The starting design was an 81-residue helical minibinder that laid its first two helices against YciE, a bacterial ferritin-like protein. Every structure and outcome here reflects a computer model's view of the interface, not a lab measurement.

Target: MKLNNLNDLFVHELKDIYNAEKQITKALPKMMKEASSSQLKKAFEMHLSETEKQIERLEQVFDILGMKASGEKCKAMEGIIKEAQDMMSENADSDVMDAALIASAQRVEHYEIAGYGTLCTYAKQLGHKEILNLLHTTLEEEKATDLKLTDLAESKINVKAEHKGAK

Starting binder: DRERRVSRAQIRYALRKARYAYARGIDEITNADMAEFDEASDRFQDDWMEHGTVSADTYDDYMAALDRLIRRAERRRRARQ

On binder helix 1, Arg8, Arg12 and Arg19 paired with an acidic stripe running from target Glu45 to Asp63, while Tyr22 and Ile26 rested on target Met32. Helix 2 faced the target's lysines, with Asp38 at Lys30, Asp42 at Lys26 and Trp48 at Lys22. Each mutant was built from, and compared with, the best design so far: the incumbent.

The first mutant put valine in place of Ser41, a helix 2 residue with no steady target contact. Taken on its own, the substitution appeared to favor predicted binding strongly, and it was kept. Val41 packed against target Lys26, and binder Leu15 gained contact with target Glu52. Lysine's long hydrocarbon stem probably suited a nonpolar neighbor.

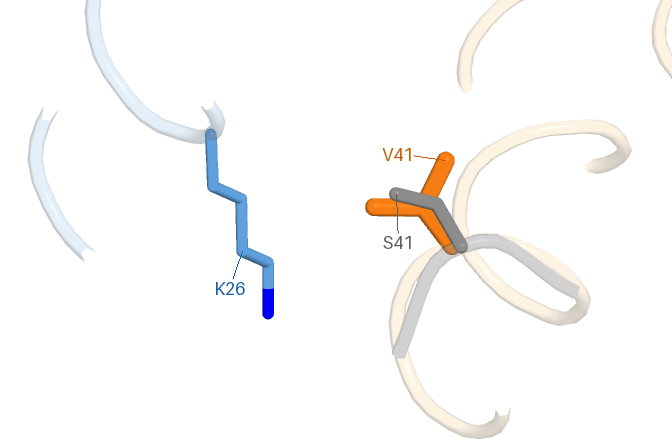
Valine in place of Ser41 beside target Lys26, with the old side chain gray, the new one orange and the target blue. Each close-up shows one of several predicted models, with close polar atoms joined by dashes; only those that persist from model to model count as bonds in the text.

Next came arginine in place of Tyr20, aspartate in place of Asn31 and leucine in place of Gln45. Tyr20 had no steady partner, Asn31 grazed target Lys33, and Gln45 lay against target Lys26, hydrogen-bonding to Thr25 and the Lys22 backbone. Relative to the incumbent, the predicted interaction was far weaker. The binder docked differently, with Leu45 on target Pro29 and Met32, perhaps because glutamine's hydrogen bonds had helped position it.

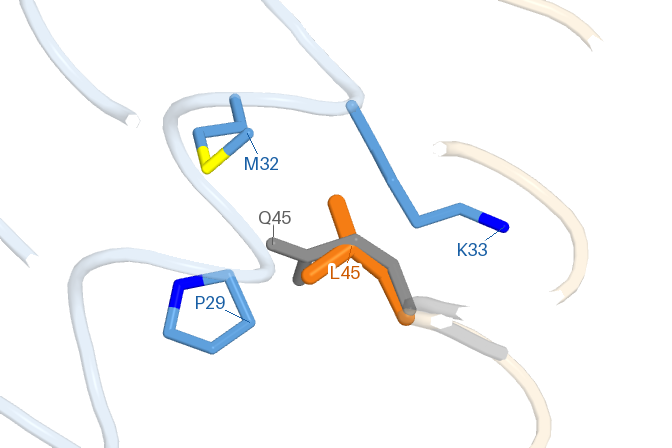
Leucine in place of Gln45 near target Pro29, Met32 and Lys33, with the old binder overlaid on the new pose.

Phenylalanine then went in place of Trp48, which lay against target Lys22 and Ile55. The model returned greatly impaired binding and no reliable placement. The smaller ring may have covered this patch too poorly.

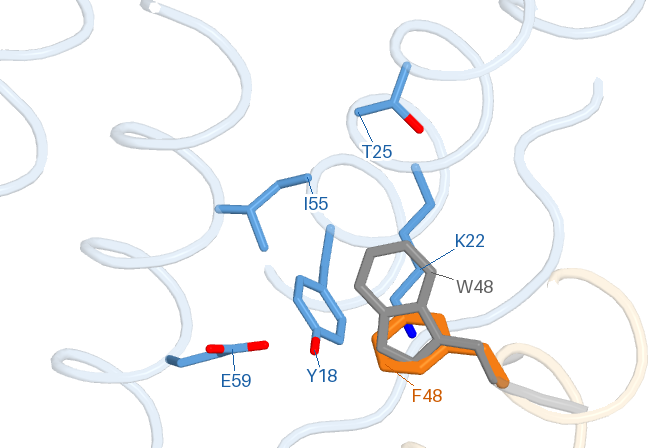
Phenylalanine in place of Trp48, overlaid on the earlier pose near target Lys22 and Ile55.

Another mutant had lysine in place of Arg12, histidine in place of Asn31 and isoleucine in place of Val41. The originals touched target Glu56 and Glu59, Lys33, and Lys26, respectively. Predicted affinity was roughly retained, and the incumbent stayed. Lys12 salt-bridged target Glu56, His31 hydrogen-bonded to target Glu34, and Ile41 still covered target Lys26. Preserving charge and nonpolar packing probably explains the tolerance.

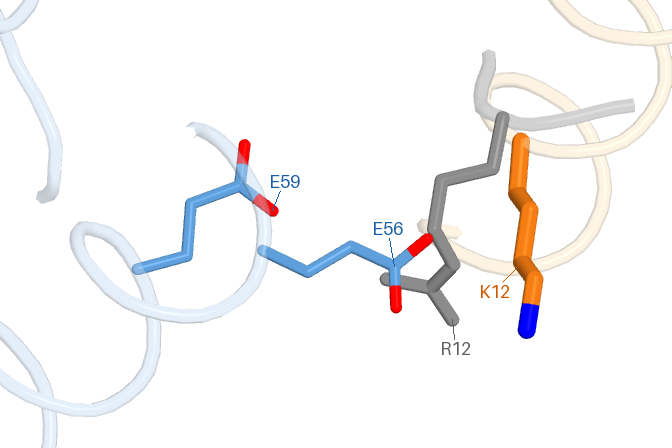
Lysine in place of Arg12, with target Glu56 and Glu59.

Leucine in place of Ile26 came with aspartate in place of Val41 and glycine in place of His51. Ile26 had covered target Met32 and Lys33, Val41 met target Lys26, and His51 brushed target Lys68. Together, they appeared to disfavor modelled binding. Leu26 kept its neighbors and Asp41 salt-bridged target Lys26, but binder Tyr22 and Met34 lost some packing, which the new charge pair may not have repaid.

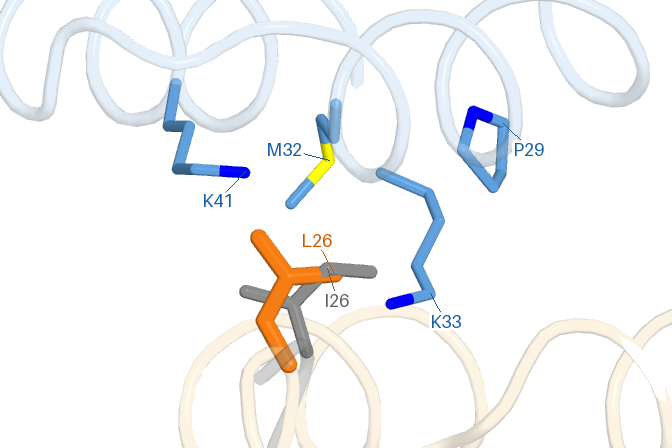
Leucine in place of Ile26, with target Met32, Lys33 and Lys41.

The next mutant put lysine in place of Ile26, tryptophan in place of Asp42, and tyrosines in place of Thr30 and Trp48. Ile26 and Thr30 had bordered target Lys33, Asp42 paired with target Lys26, and Trp48 met target Lys22 and Ile55. The computed interaction was much weaker than the incumbent's. No dependable pose emerged, though lost packing and a lost salt bridge are plausible causes.

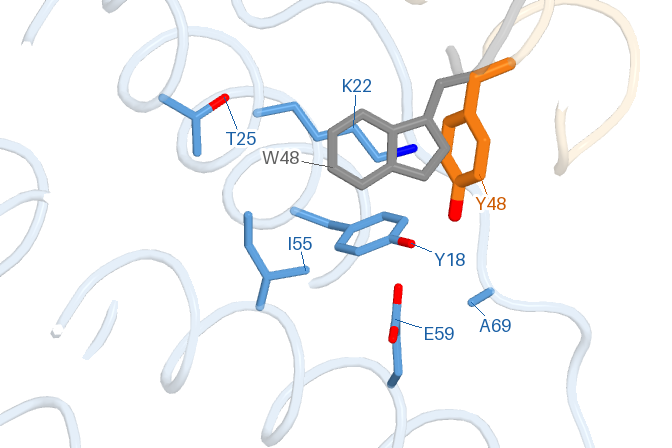
Tyrosine in place of Trp48, overlaid on the earlier pose near target Lys22, Ile55 and Glu59.

Aspartate in place of Asn31 returned, alongside alanine in place of Val41 and arginine in place of Ala79. The first two sites bordered target Lys33 and Lys26, while Ala79, on helix 3, had no steady partner. The model indicated impaired binding. Asp31 salt-bridged target Lys33, but Ala41 lost target Lys26 and binder Met34 lost target Pro29 and Lys30. Alanine was probably too short.

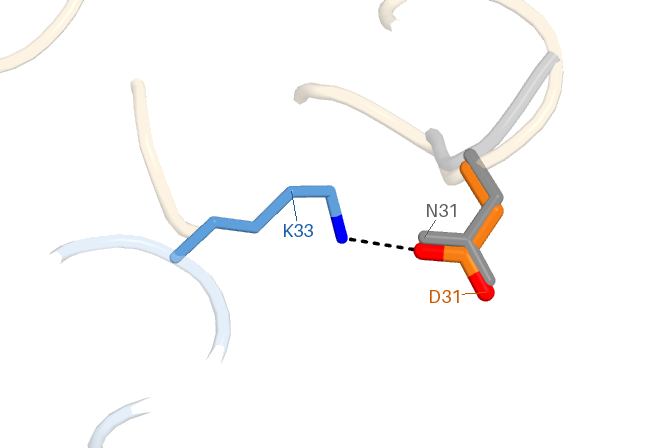
Aspartate in place of Asn31, beside target Lys33.

Then came alanine in place of Leu15, phenylalanines in place of Tyr22 and Ile26, and leucine in place of Asp38. Leu15 had touched target Glu52, Tyr22 and Ile26 shared target Met32, and Asp38 paired with target Lys30. As a set, these appeared to disfavor predicted binding heavily. With no trustworthy pose, contacts could not explain why.

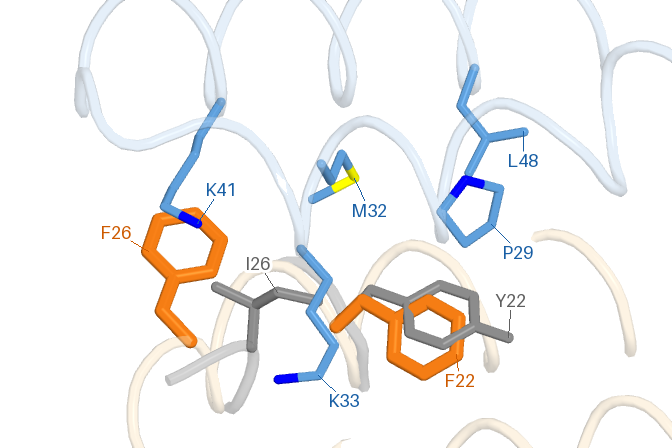
Phenylalanines in place of Tyr22 and Ile26, overlaid on the earlier pose near target Pro29, Met32 and Lys33.

Tryptophan in place of Arg19 was combined with serine in place of Ala23 and glutamate in place of Met49. Arg19 had stretched across target Leu48 and Ser49, salt-bridging Glu45 and Glu52. Ala23 touched target Glu45, and Met49 skimmed target Asn19 and Lys22. The predicted interaction became far weaker, with no settled placement. Losing arginine's salt bridges is a reasonable suspect, though it was not tested alone.

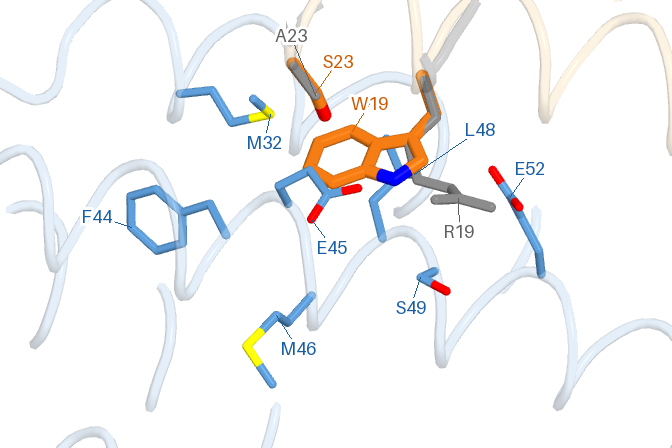
Tryptophan in place of Arg19 and serine in place of Ala23, overlaid on the earlier pose near target Glu45 and Glu52.

Another mutant carried leucine in place of Arg12, tryptophan in place of Arg16, glutamine in place of Arg19 and glutamate in place of Ile29. The arginines had touched the target's acidic stripe, Arg16 only lightly, and Ile29 made a backbone hydrogen bond to target Lys33. The model reported severely impaired binding and could not dock the binder reliably. Stripping positive charge opposite so many glutamates probably contributed.

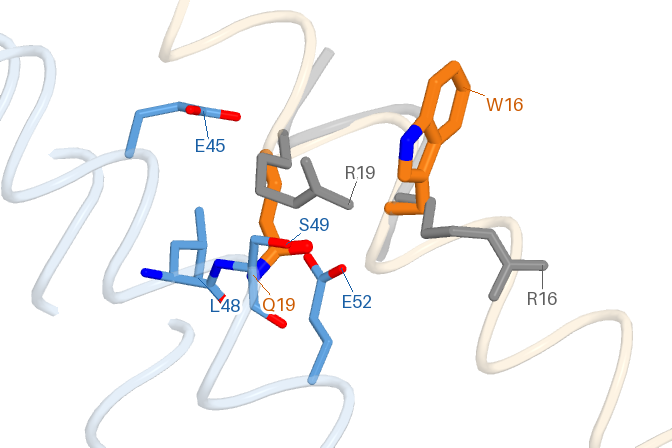
Glutamine in place of Arg19 and tryptophan in place of Arg16, overlaid on the earlier pose near target Glu45 and Glu52.

Leucine in place of Gln45, the hydrogen-bond partner of target Lys22 and Thr25, was then tried alone. Predicted affinity was sharply diminished versus the incumbent, and the pose became uncertain. In this background, the glutamine's bonds apparently mattered.

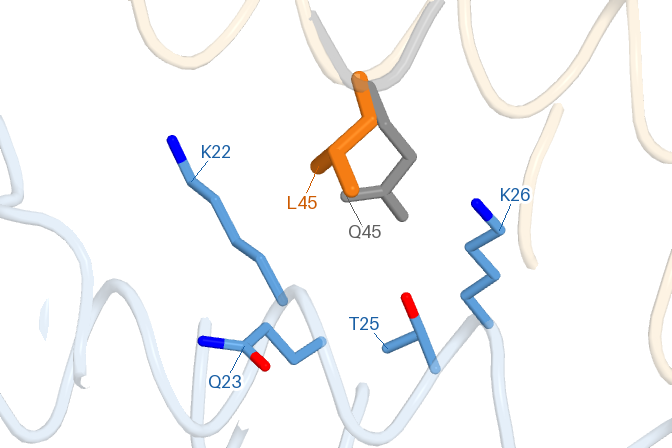
Leucine in place of Gln45, overlaid on the earlier pose near target Lys22, Thr25 and Lys26.

Aspartates in place of Asn31 and Val41 accompanied glycine in place of His51, at sites touching target Lys33, Lys26 and Lys68, respectively. Taken together, they appeared to disfavor computed binding strongly. There was no reliable pose to inspect, but the result fit a preference for nonpolar packing at binder position 41.

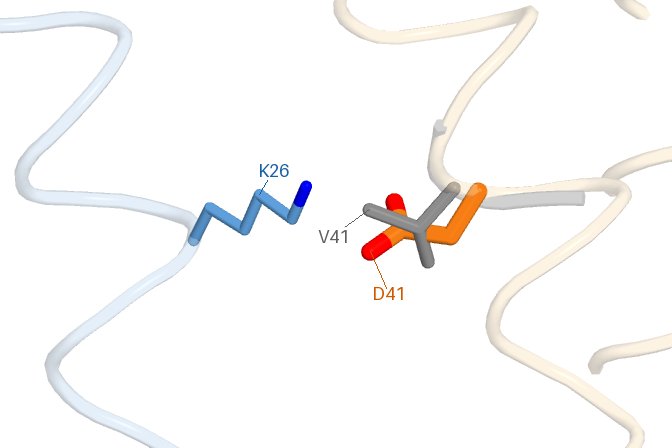
Aspartate in place of Val41, overlaid on the earlier pose beside target Lys26.

Next were alanine in place of Arg43, glutamate in place of Met49 and tyrosine in place of His51. Arg43 lacked a steady partner, Met49 skimmed target Asn19 and Lys22, and His51 brushed target Lys68. The predicted interaction was far stronger, making this the incumbent. Glu49 hydrogen-bonded to target Asn19 and salt-bridged Lys22, although binder Trp48 lost its backbone bond to that lysine. Ala43 and Tyr51 added little contact, so glutamate is a plausible but unproven source of the gain.

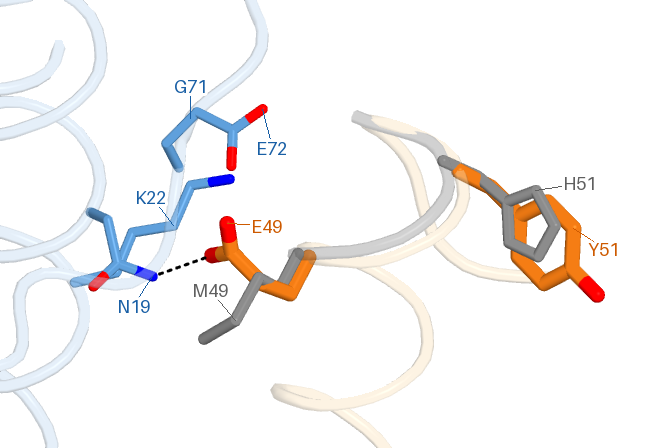
Glutamate in place of Met49 and tyrosine in place of His51, with target Asn19, Lys22 and Gly71.

Arginine in place of Asn31 followed, with tryptophan in place of Gln45 and tyrosine in place of Trp48. Asn31 had grazed target Lys33, Gln45 bonded to target Lys22 and Thr25, and Trp48 covered target Lys22 and Ile55. The model showed impaired binding. Arg31 paired with target Glu34 and both rings found packing, but binder Arg12 and Glu49 each lost a salt bridge and Val41 left target Lys26. The new side chains may have unseated existing contacts.

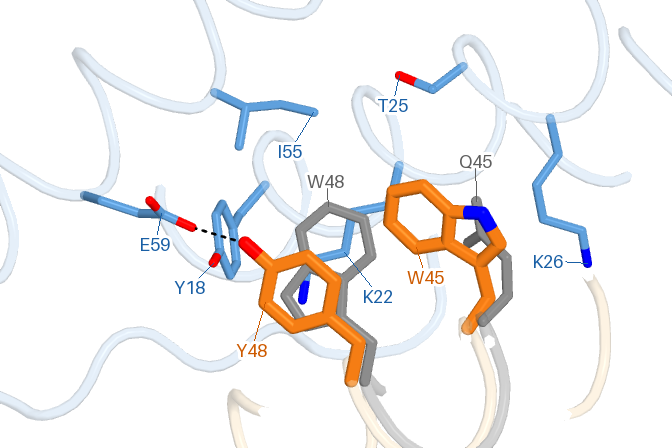
Tryptophan in place of Gln45 and tyrosine in place of Trp48, with target Lys22, Thr25, Lys26 and Glu59.

Another combination put phenylalanine in place of Arg12, tyrosine in place of Asn31, glutamate in place of Ala35 and leucine in place of Gln45. Arg12 had salt-bridged target Glu56 and Glu59, Ala35 had no steady partner, and Asn31 and Gln45 sat as before. Predicted affinity improved over the incumbent, and all four were kept. Phe12 lay across target Ile55, Glu56 and Glu59, while binder Arg8 picked up a salt bridge to that Glu59. Tyr31 covered target Lys33 and hydrogen-bonded to Glu34, Leu45 touched target Lys26, and Glu35 stayed unpartnered. The added contacts may have offset a leucine that had been costly alone.

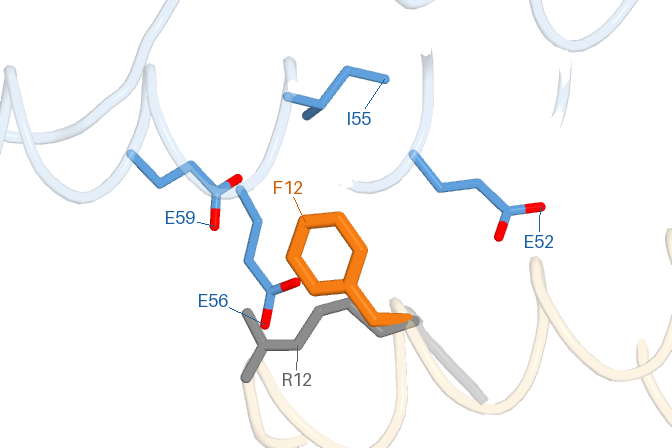
Phenylalanine in place of Arg12, with target Ile55, Glu56 and Glu59.

Leucine in place of Arg8 came with tryptophan in place of Phe12 and glutamine in place of Glu49. Arg8 had paired with target Glu59 and Asp63, Phe12 covered the patch around target Ile55, and Glu49 engaged target Asn19, Lys22 and Gly71. Expected affinity fell steeply, leaving no credible pose. Lost salt bridges, the larger ring, or both could be responsible.

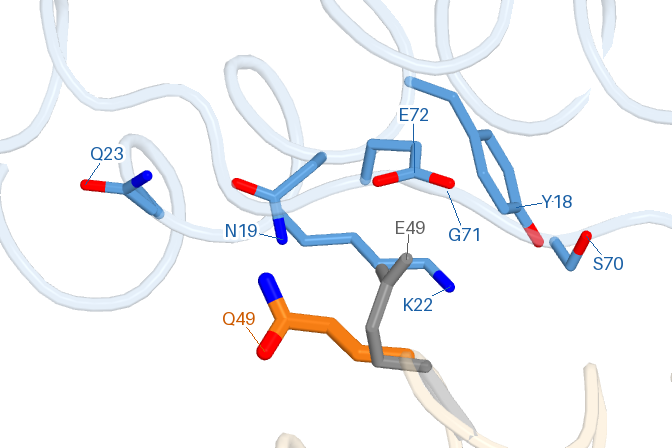
Glutamine in place of Glu49, overlaid on the earlier pose near target Asn19, Lys22 and Gly71.

The best design therefore carried Phe12, Tyr31, Glu35, Val41, Ala43, Leu45, Glu49 and Tyr51. It was predicted to bind far better than the start, through a confidently modelled interface.

Final binder: DRERRVSRAQIFYALRKARYAYARGIDEITYADMEEFDEAVDAFLDDWEEYGTVSADTYDDYMAALDRLIRRAERRRRARQ

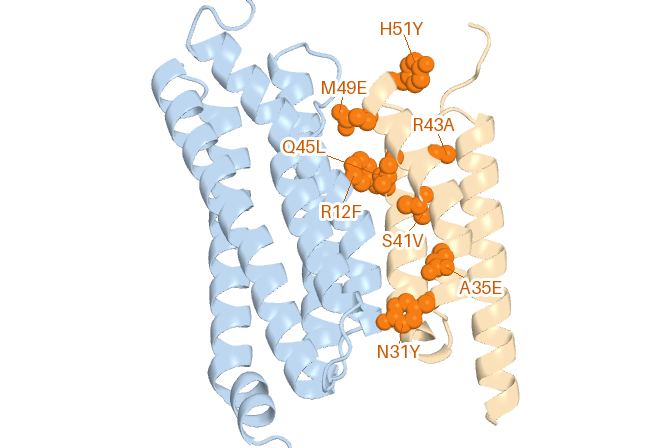
The final complex, with the target pale blue, the binder pale orange and the substituted side chains as orange spheres.

For this target, the predictions favor a binder that matches charges and also covers the hydrocarbon stems beneath them. On helix 1, that means arginines at 8 and 19 facing the acidic stripe, phenylalanine or a positive side chain at 12, and Tyr22 and Ile26 over target Met32. On helix 2, it means acids at 38, 42 and 49 facing the target's lysines, valine or isoleucine at 41, and tryptophan at 48, with room for tyrosine at 31. Only positions 41, 45 and 48 were changed singly, so the other preferences are less certain.

The predictions discourage removing those salt-bridging arginines and acids, putting a small or acidic residue at 41, or shrinking the ring at 48. Glutamine looks the safer choice at 45, since leucine there was part of a gain only when new contacts formed elsewhere.